The surface this nanobody covered on RelE, an addiction module toxin from Atopobiaceae, was made of helices and a short strand near the start of the chain. Glutamates and an aspartate lay among leucines, valines and phenylalanines, making a patch that was partly acidic and partly oily.

The target sequence: MRCQGFFLTEDAVDDLVELEAYVLTYQDISFVEVLEDCFLEAFHGLLAQVDHHSVYQFEPPMPTLHTYRSINVYNYKVFYHVDDRQVVIYRIRHLLSDFLRMSW

The starting nanobody: QVQLQESGGGLVQAGGSLRLSCAASGSIDDYYKFGWYRQAPGKEREQVAGIYIDGVALYADSVKGRFTISRDNDTVYLQMNSLKPEDTAVYYCAARNIAGLRLRRGYRYWGQGTQVTVSS

This is the structural model for those sequences.
Amino acid sequence: MRCQGFFLTEDAVDDLVELEAYVLTYQDISFVEVLEDCFLEAFHGLLAQVDHHSVYQFEPPMPTLHTYRSINVYNYKVFYHVDDRQVVIYRIRHLLSDFLRMSW
Amino acid sequence: QVQLQESGGGLVQAGGSLRLSCAASGSIDDYYKFGWYRQAPGKEREQVAGIYIDGVALYADSVKGRFTISRDNDTVYLQMNSLKPEDTAVYYCAARNIAGLRLRRGYRYWGQGTQVTVSS
Repeated sequence: MRCQGFFLTEDAVDDLVELEAYVLTYQDISFVEVLEDCFLEAFHGLLAQVDHHSVYQFEPPMPTLHTYRSINVYNYKVFYHVDDRQVVIYRIRHLLSDFLRMSW
Repeated sequence: QVQLQESGGGLVQAGGSLRLSCAASGSIDDYYKFGWYRQAPGKEREQVAGIYIDGVALYADSVKGRFTISRDNDTVYLQMNSLKPEDTAVYYCAARNIAGLRLRRGYRYWGQGTQVTVSS
């Protein structure tokens, strides 16, 4: 099934802003621009291949409101789910983050 | 469907100040980030500042401490202090929208530019 579009949750927007500010502490502003473009291209790519990526498996298992899938961009994991033919970008977190402490 | 219009450029002596304005028409709630870019003759366009929807600001090293980006409703400002001849350029306002229902190349919208000239 091909989705019609994507959007970021408020938390995902805040995550993207936070990670861009963090990356700027050790990369220049032009690198941050390219990284942002990489995220946007990755989100667009999900529209055609929503279920191509594996369901995220929590360890230990836990109840969640949605079936989350993930992709990686740079040093970050993007969590998403599908709602009414829309890709919902739920959170964007550094790969070393403790995902179990987040709200699901 | 977003239109951006810059204003506030002009001629100023080195050490002086200018304040650029960028008025956005259309729904501003769709914007992720506004930015100011500049392009001098014969050079590539470069970003000098950006401001996110939550108010977080970014700056190029070449302008840190001298330029301040801010946002008030549908208008984005660039306060430029301690201007140098090397700041001479056409300054462009740009906006990026992350709402993805029609994500395509060119999601960044550009204004037409305003000339800033700093005399020595």

All structures and binding effects here were computed, not measured, and may be mistaken. Residues are numbered sequentially along each chain, not by an antibody scheme. Mutations always refer to the binder, and each round was built on and compared with the best design so far.

Round 1 combined Y32N in CDR1 with L103K in CDR3 and was predicted to be harmful. The binder's Tyr32 had rested against the target's Val13, Leu16, Val17, Glu20 and Glu36, hydrogen bonding to Glu20, while its Leu103 met the target's Phe6. The variant could not be placed reliably, but trading two large, oily side chains for polar ones probably cost buried surface. The starting design stayed.

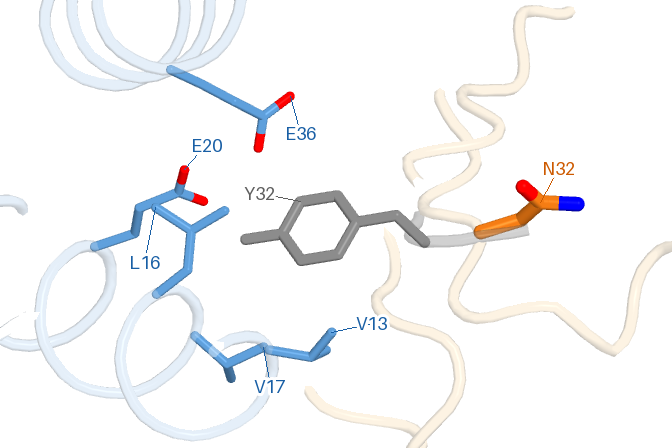
Y32N beside the target's Val13, Leu16, Val17, Glu20 and Glu36, with the old side chain gray, the new one orange and target residues blue. In every panel, a dashed line is a polar contact in that particular model; the text follows the consensus of the predictions, so the two can differ.

In round 2, Y32F and L58I were favored by the calculation. Phe32 kept the tyrosine's neighbors on the target, giving up the hydrogen bond to Glu20, and Ile58 in CDR2 covered the target's Leu24 and Ile29 as leucine had. The hydroxyl seemed dispensable, though the contacts did not explain the gain. Both mutations were carried forward.

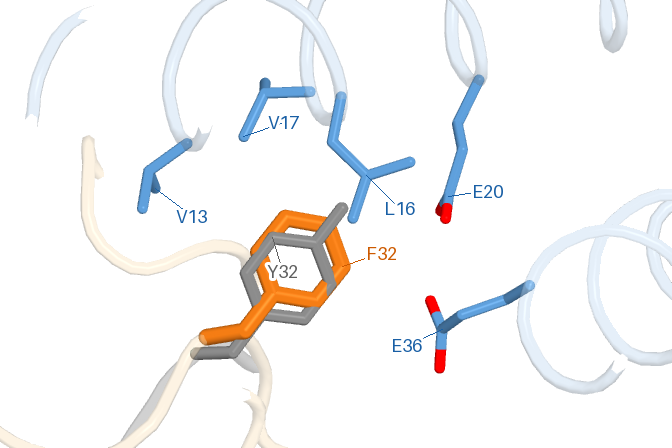
Y32F among the target's Val13, Leu16, Val17, Glu20 and Glu36.

Round 3 brought A99S and R104P to CDR3, and the pair was predicted to stabilize the complex. The old residues had only grazed the target's Phe6 and His44, respectively, and neither replacement made a lasting contact. Proline restricts the backbone, so the benefit may have come through loop shape. This became the best design so far.

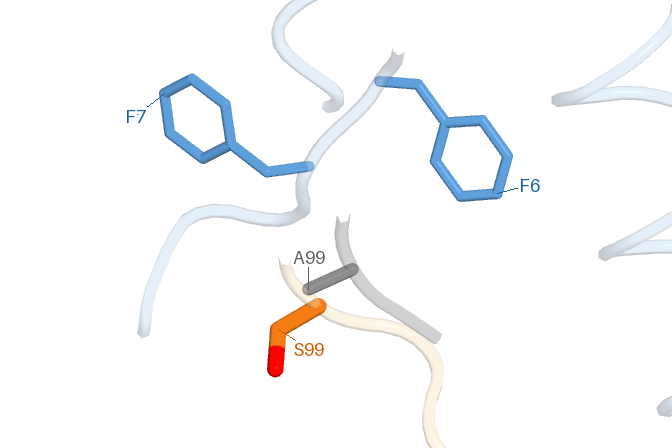
A99S near the target's Phe6 and Phe7.

With K33R and D54G, round 4 was much less likely to bind, by the model. Lys33 in CDR1 had formed salt bridges with the target's Glu20, Glu33 and Glu36, while Asp54 in CDR2 just brushed its Val17. Arginine preserves the charge and glycine can loosen a loop, but without a trustworthy pose the cause remained unclear. Neither was kept.

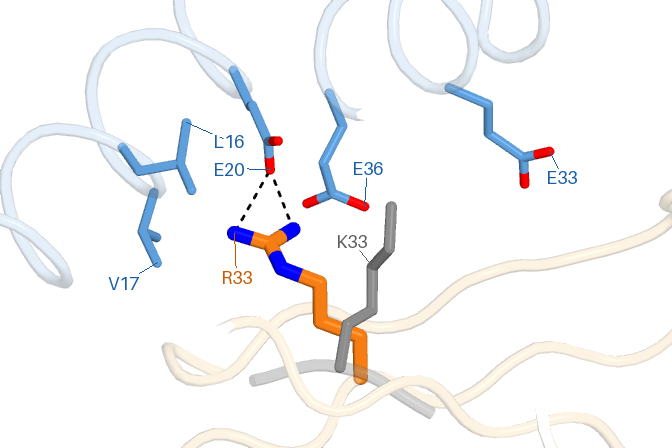
K33R with the target's Glu20, Glu33 and Glu36 nearby.

R96H and R108G, in round 5, were predicted to be very harmful and were dropped. These CDR3 arginines had paired with the target's acids, Arg96 with Glu33, Glu36 and Asp37, and Arg108 with Glu33 and Asp37. His96 managed a hydrogen bond to Glu36, Gly108 made no lasting contact, and the binder's Tyr107 left the target's Leu40. Losing both charges from such an acidic stretch plausibly contributed.

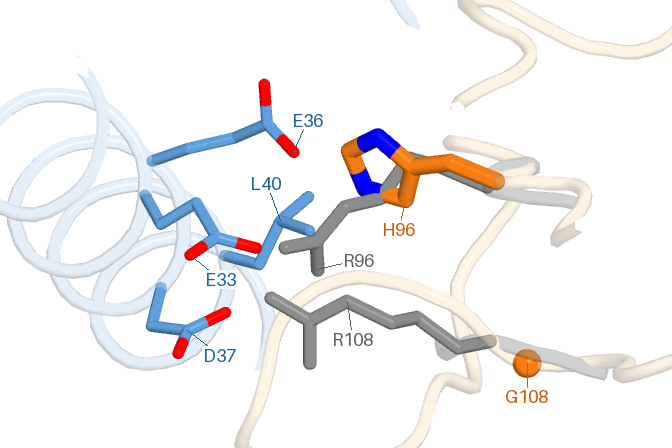
R96H and R108G facing the target's Glu33, Glu36, Asp37 and Leu40.

Round 6 tried D54M and I98Y, which the calculation strongly disfavored. Asp54 had been marginal at the target's Val17, whereas Ile98 in CDR3 leaned on its Leu40. A rigid tyrosine ring may have crowded that spot, though no dependable pose emerged to check this. Both were discarded.

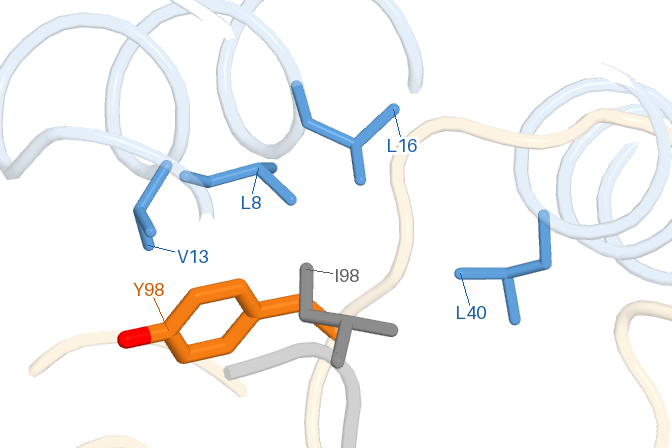
I98Y near the target's Leu8, Val13, Leu16 and Leu40, with the variant laid onto the earlier design's pose.

Round 7 paired K33R with R108S and was predicted to be harmless, though no improvement. Arg33 bridged only to the target's Glu36, Ser108 merely skimmed its Glu33, and the binder's Arg96 lost touch with Leu40. Some salt bridges were apparently expendable, perhaps because positions 33 and 96 stayed positive. The best design so far was unchanged.

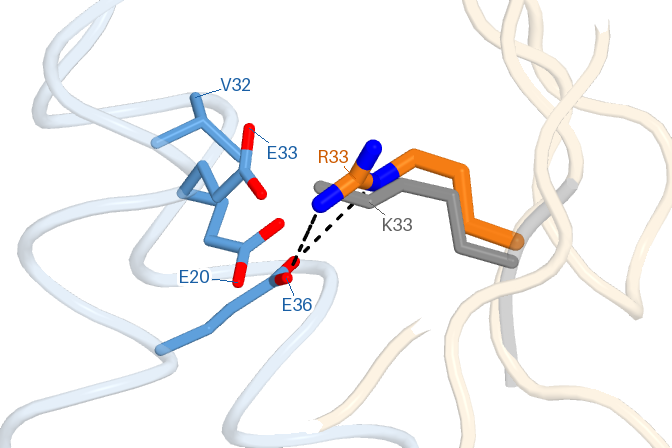
K33R alongside the target's Glu20, Val32, Glu33 and Glu36.

After R102G, L103P and Y107L in round 8, the nanobody was predicted to bind more tightly. Arg102 had made no lasting contact, but the Gly102 backbone hydrogen bonded to the target's His44. Position 103 moved from the target's Phe6 to His44 as well. Tyr107 had covered the target's Leu40, whereas Leu107 only grazed Phe6, and the binder's Pro104 now settled against Leu40 and Glu41. A flexible glycine followed by two prolines seemingly let CDR3 lie along this helix. All three mutations were kept.

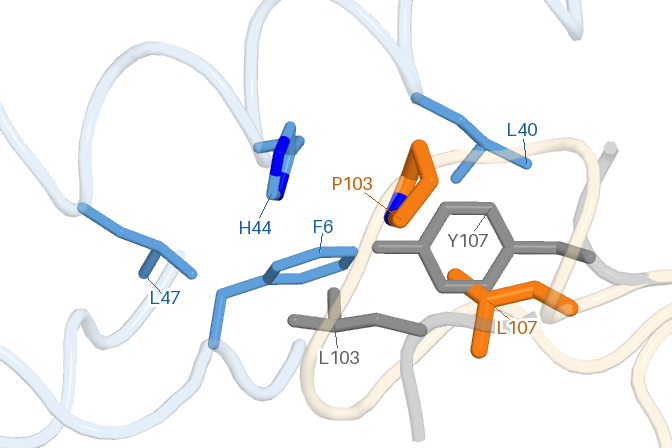
Y107L and L103P around the target's Phe6, Leu40, His44 and Leu47.

Round 9, K33R with L101Y, left predicted binding about the same and was not adopted. Arg33 held the target's Glu36 but lost lysine's bridge to Glu20. In CDR3, Tyr101 kept leucine's contact with the target's Gln4 and also reached Leu47, so a small loss and gain may have canceled.

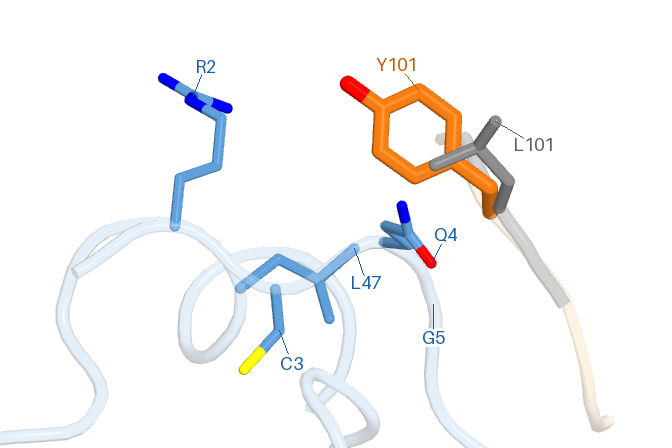
L101Y by the target's Gln4, Gly5 and Leu47.

In round 10, R96L, I98L and L101K were neutral in the calculation and were set aside. Leu96 gave up the salt bridges but lay against the target's Glu36 and Leu40. Leu98 lost the target's Val13 and Leu40 while adding a backbone hydrogen bond to Leu8, and Lys101 left Gln4. The binder's Gly100 lost its backbone bond to the target's Phe6, but Arg105 and Gly106 found the target's Phe7 and His44. This rearrangement may have compensated for the missing charge at 96.

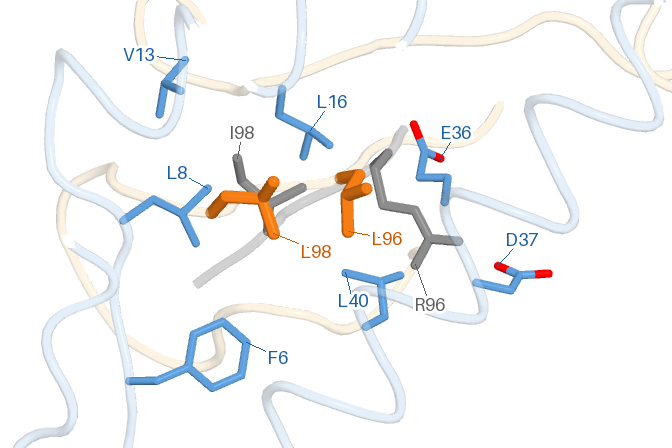
I98L and R96L near the target's Leu8, Val13, Glu36, Asp37 and Leu40.

Y59D, R96F and I98L made up round 11 and were predicted to destabilize the complex severely. Position 59 in CDR2 stayed marginal at the target's Ile29, and Leu98 met its Leu8 and Leu16. Phe96 scarcely reached Glu36, losing arginine's salt bridges and its contact with Leu40. The binder's Phe32 also slipped off the target's Val13, and Pro104 shifted from Leu40 to His44. Since I98L had been tolerated in round 10, suspicion fell on the ring at 96 or the added negative charge. None was kept.

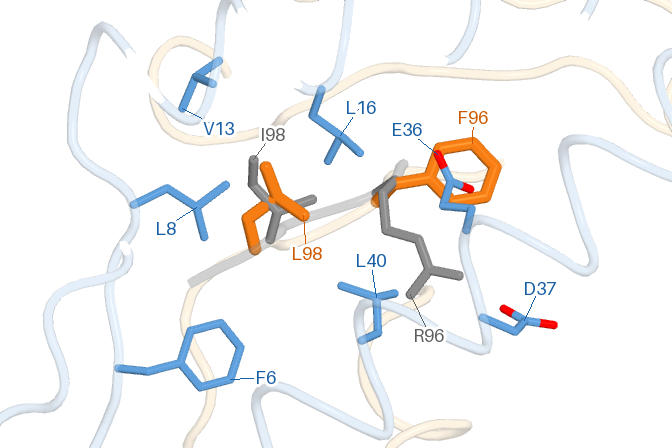
I98L and R96F with the target's Leu8, Leu16, Glu36, Asp37 and Leu40.

Round 12 introduced N97H and L101Y, with no real predicted effect. Asn97 had only brushed the target's Leu40, and His97 made no lasting contact. Position 101 traded the target's Gln4 for a faint touch on Gln86. Both positions looked peripheral, and the mutations were left behind.

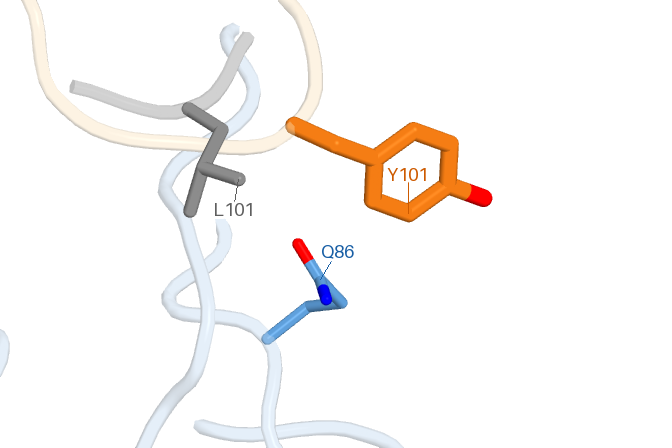
L101Y near the target's Gln86, with the old binder laid onto the new pose.

With N97D, I98R and G102S, round 13 was about as likely to bind, by the model, and was not retained. Asp97 remained peripheral, and Ser102 lost the hydrogen bond to the target's His44. Arg98 left Leu40 but lay along the target's Phe7, Leu8 and Val13, hydrogen bonding to the Leu8 backbone. Its flexible stem probably stood in for isoleucine. Meanwhile, Leu107 replaced Pro104 against the target's Leu40 and Glu41.

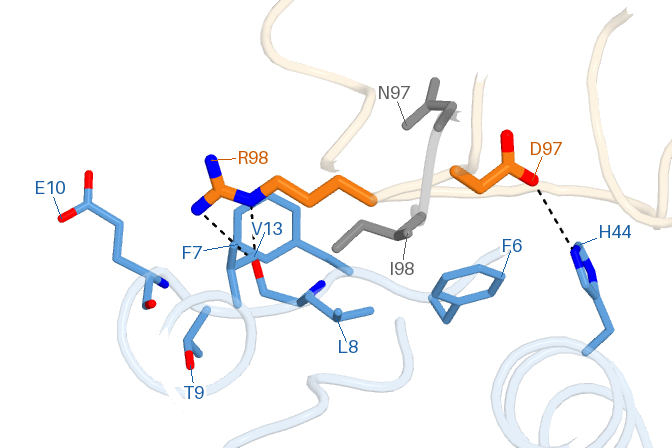
I98R and N97D beside the target's Phe6, Phe7, Leu8 and Val13.

Round 14 tested F32Y, D54N and I58V, a set neither favored nor disfavored by the calculation. Tyr32 kept the ring's contacts and hydrogen bonded to the target's Glu20 and Val17 backbone, while the binder's Lys33 lost its bridge to Glu20. Asn54 still skimmed Val17, and Val58 still covered the target's Leu24 and Ile29. These conservative swaps apparently preserved the fit, but were not carried forward.

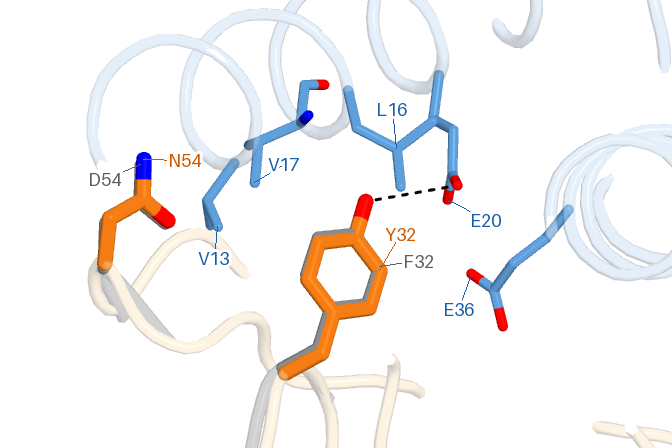
F32Y and D54N next to the target's Val13, Leu16, Val17, Glu20 and Glu36.

The R96Y, G100V and L107I variant of round 15 was predicted to bind far more weakly and was dropped. Val100 kept the backbone bond to the target's Phe6, and Ile107 reached its Leu40. Tyr96, however, touched only Glu36, with no salt bridges. The binder's Phe32 lost the target's Val13, and Pro104 lost Leu40 and Glu41, again suggesting that a ring at 96 unsettled its surroundings.

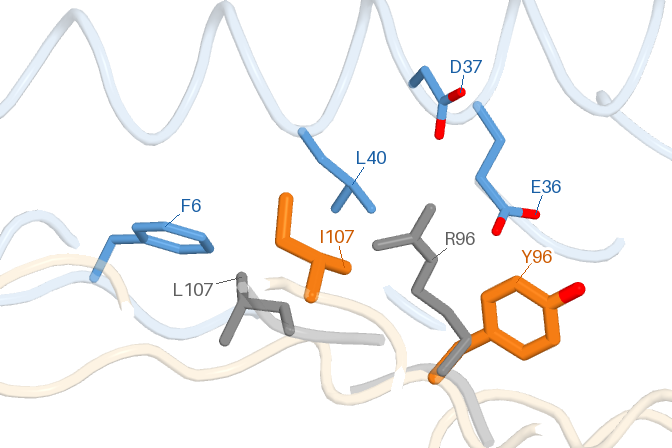
R96Y and L107I near the target's Phe6, Glu36, Asp37 and Leu40.

Round 16 made Y52R and S99Y, and the predicted harm was large. Tyr52 in CDR2 had rested on the target's Val17 and Glu20, hydrogen bonding to the latter. Arg52 instead formed a salt bridge with Glu20 and a hydrogen bond to the Val17 backbone. Position 99 moved from the target's Phe7 to Leu8. The whole pose shifted, pulling the binder's Phe32 off Val13, Leu16 and Val17, and the new polar bonds apparently could not repay that loss. Neither mutation was kept.

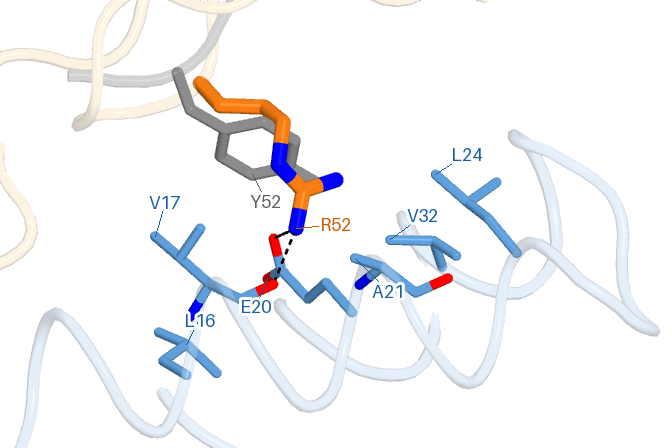
Y52R among the target's Leu16, Val17, Glu20 and Leu24.

In round 17, R96Y, S99V and P104M were heavily disfavored by the calculation and discarded. Tyr96 again met only the target's Glu36, Val99 loosened the contact with Phe7, and Met104 left Leu40 and Glu41 for His44. The binder's Ile98 also lost the target's Leu40, and Phe32 lost Val13. Uncovering these oily residues was a plausible cause.

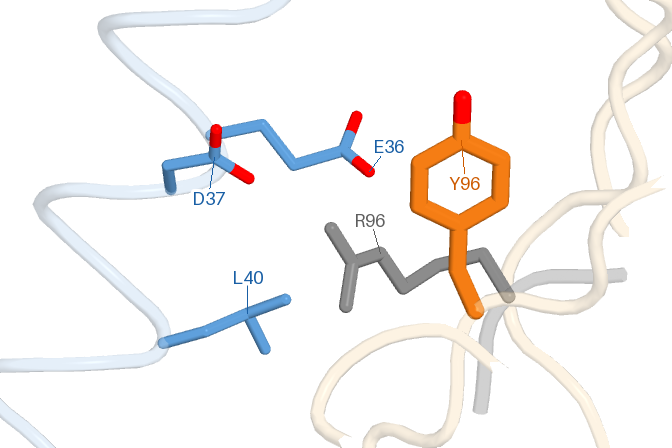
R96Y opposite the target's Glu36, Asp37 and Leu40.

K33R and F34M, in round 18, were predicted to make little difference. Arg33 reproduced lysine's salt bridges to the target's Glu20 and Glu36, and neither side chain at CDR1 position 34 engaged the target. With the interface much the same, the best design so far stood.

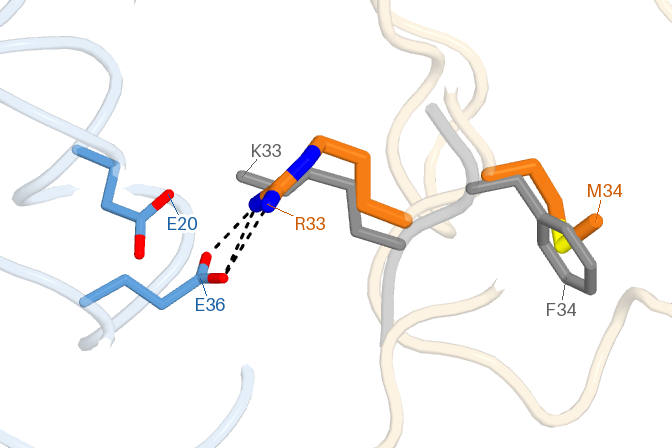
K33R and F34M with the target's Glu20 and Glu36.

Round 19 combined G100R and L107Q, which were predicted to destabilize the complex and were not kept. Arg100 lost glycine's backbone bond to the target's Phe6 and only grazed Phe6 and Phe7. Gln107 lost leucine's faint contact with Phe6, and the binder's Ser99 left Phe7. CDR3 seemed to have lifted off the strand without gaining anything in return.

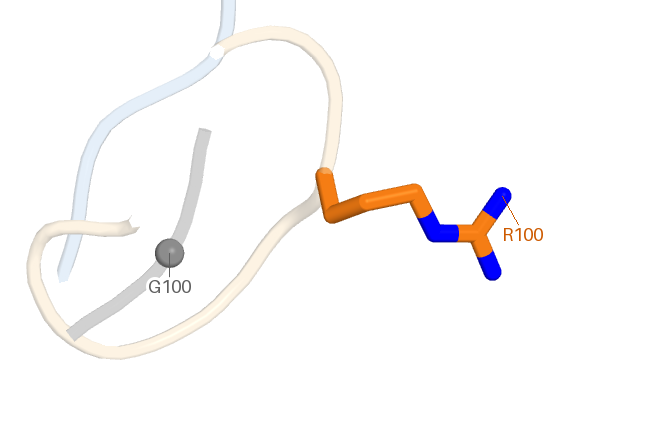
G100R with the old binder laid onto the new pose and no target residue close enough to draw.

The best design overall came from round 8 and carried Y32F, L58I, A99S, R102G, L103P, R104P and Y107L. It was predicted to bind far more tightly than the start, with moderate confidence in its interface.

The final sequence: QVQLQESGGGLVQAGGSLRLSCAASGSIDDYFKFGWYRQAPGKEREQVAGIYIDGVAIYADSVKGRFTISRDNDTVYLQMNSLKPEDTAVYYCAARNISGLGPPRGLRYWGQGTQVTVSS

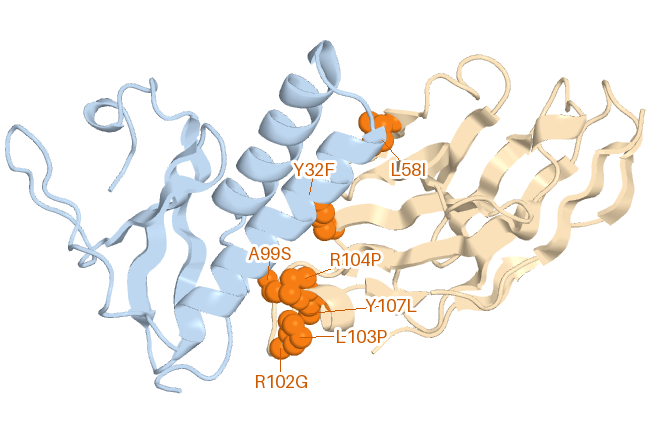
The whole final complex, with the target pale blue, the binder pale orange and side chains that differ from the start as orange spheres.

For this target, the predictions favored aromatic rings at binder positions 32 and 52 over the target's Val17 and Glu20, and a branched, oily side chain at 58 against Leu24 and Ile29. They favored positive charge facing the acidic patch, supplied by lysine or arginine at 33, Arg96 and Arg108, although not every salt bridge was needed. In CDR3, they favored isoleucine at 98 against the target's Leu8, Val13 and Leu40, with leucine or arginine tolerated. Gly100 bonded to the strand through its backbone, and Gly102, Pro103 and Pro104 followed the helix from Leu40 to His44. The framework's Tyr37 and Gln47 met the target's Glu33 and Ile29 but were never varied.

Because mutations always came in groups, the warnings are inferences. The predictions argued against rings at 96, tyrosine at 98, larger side chains at 99 or 100, losing the ring at 32 or 52, and removing the charges at 96 and 108 together.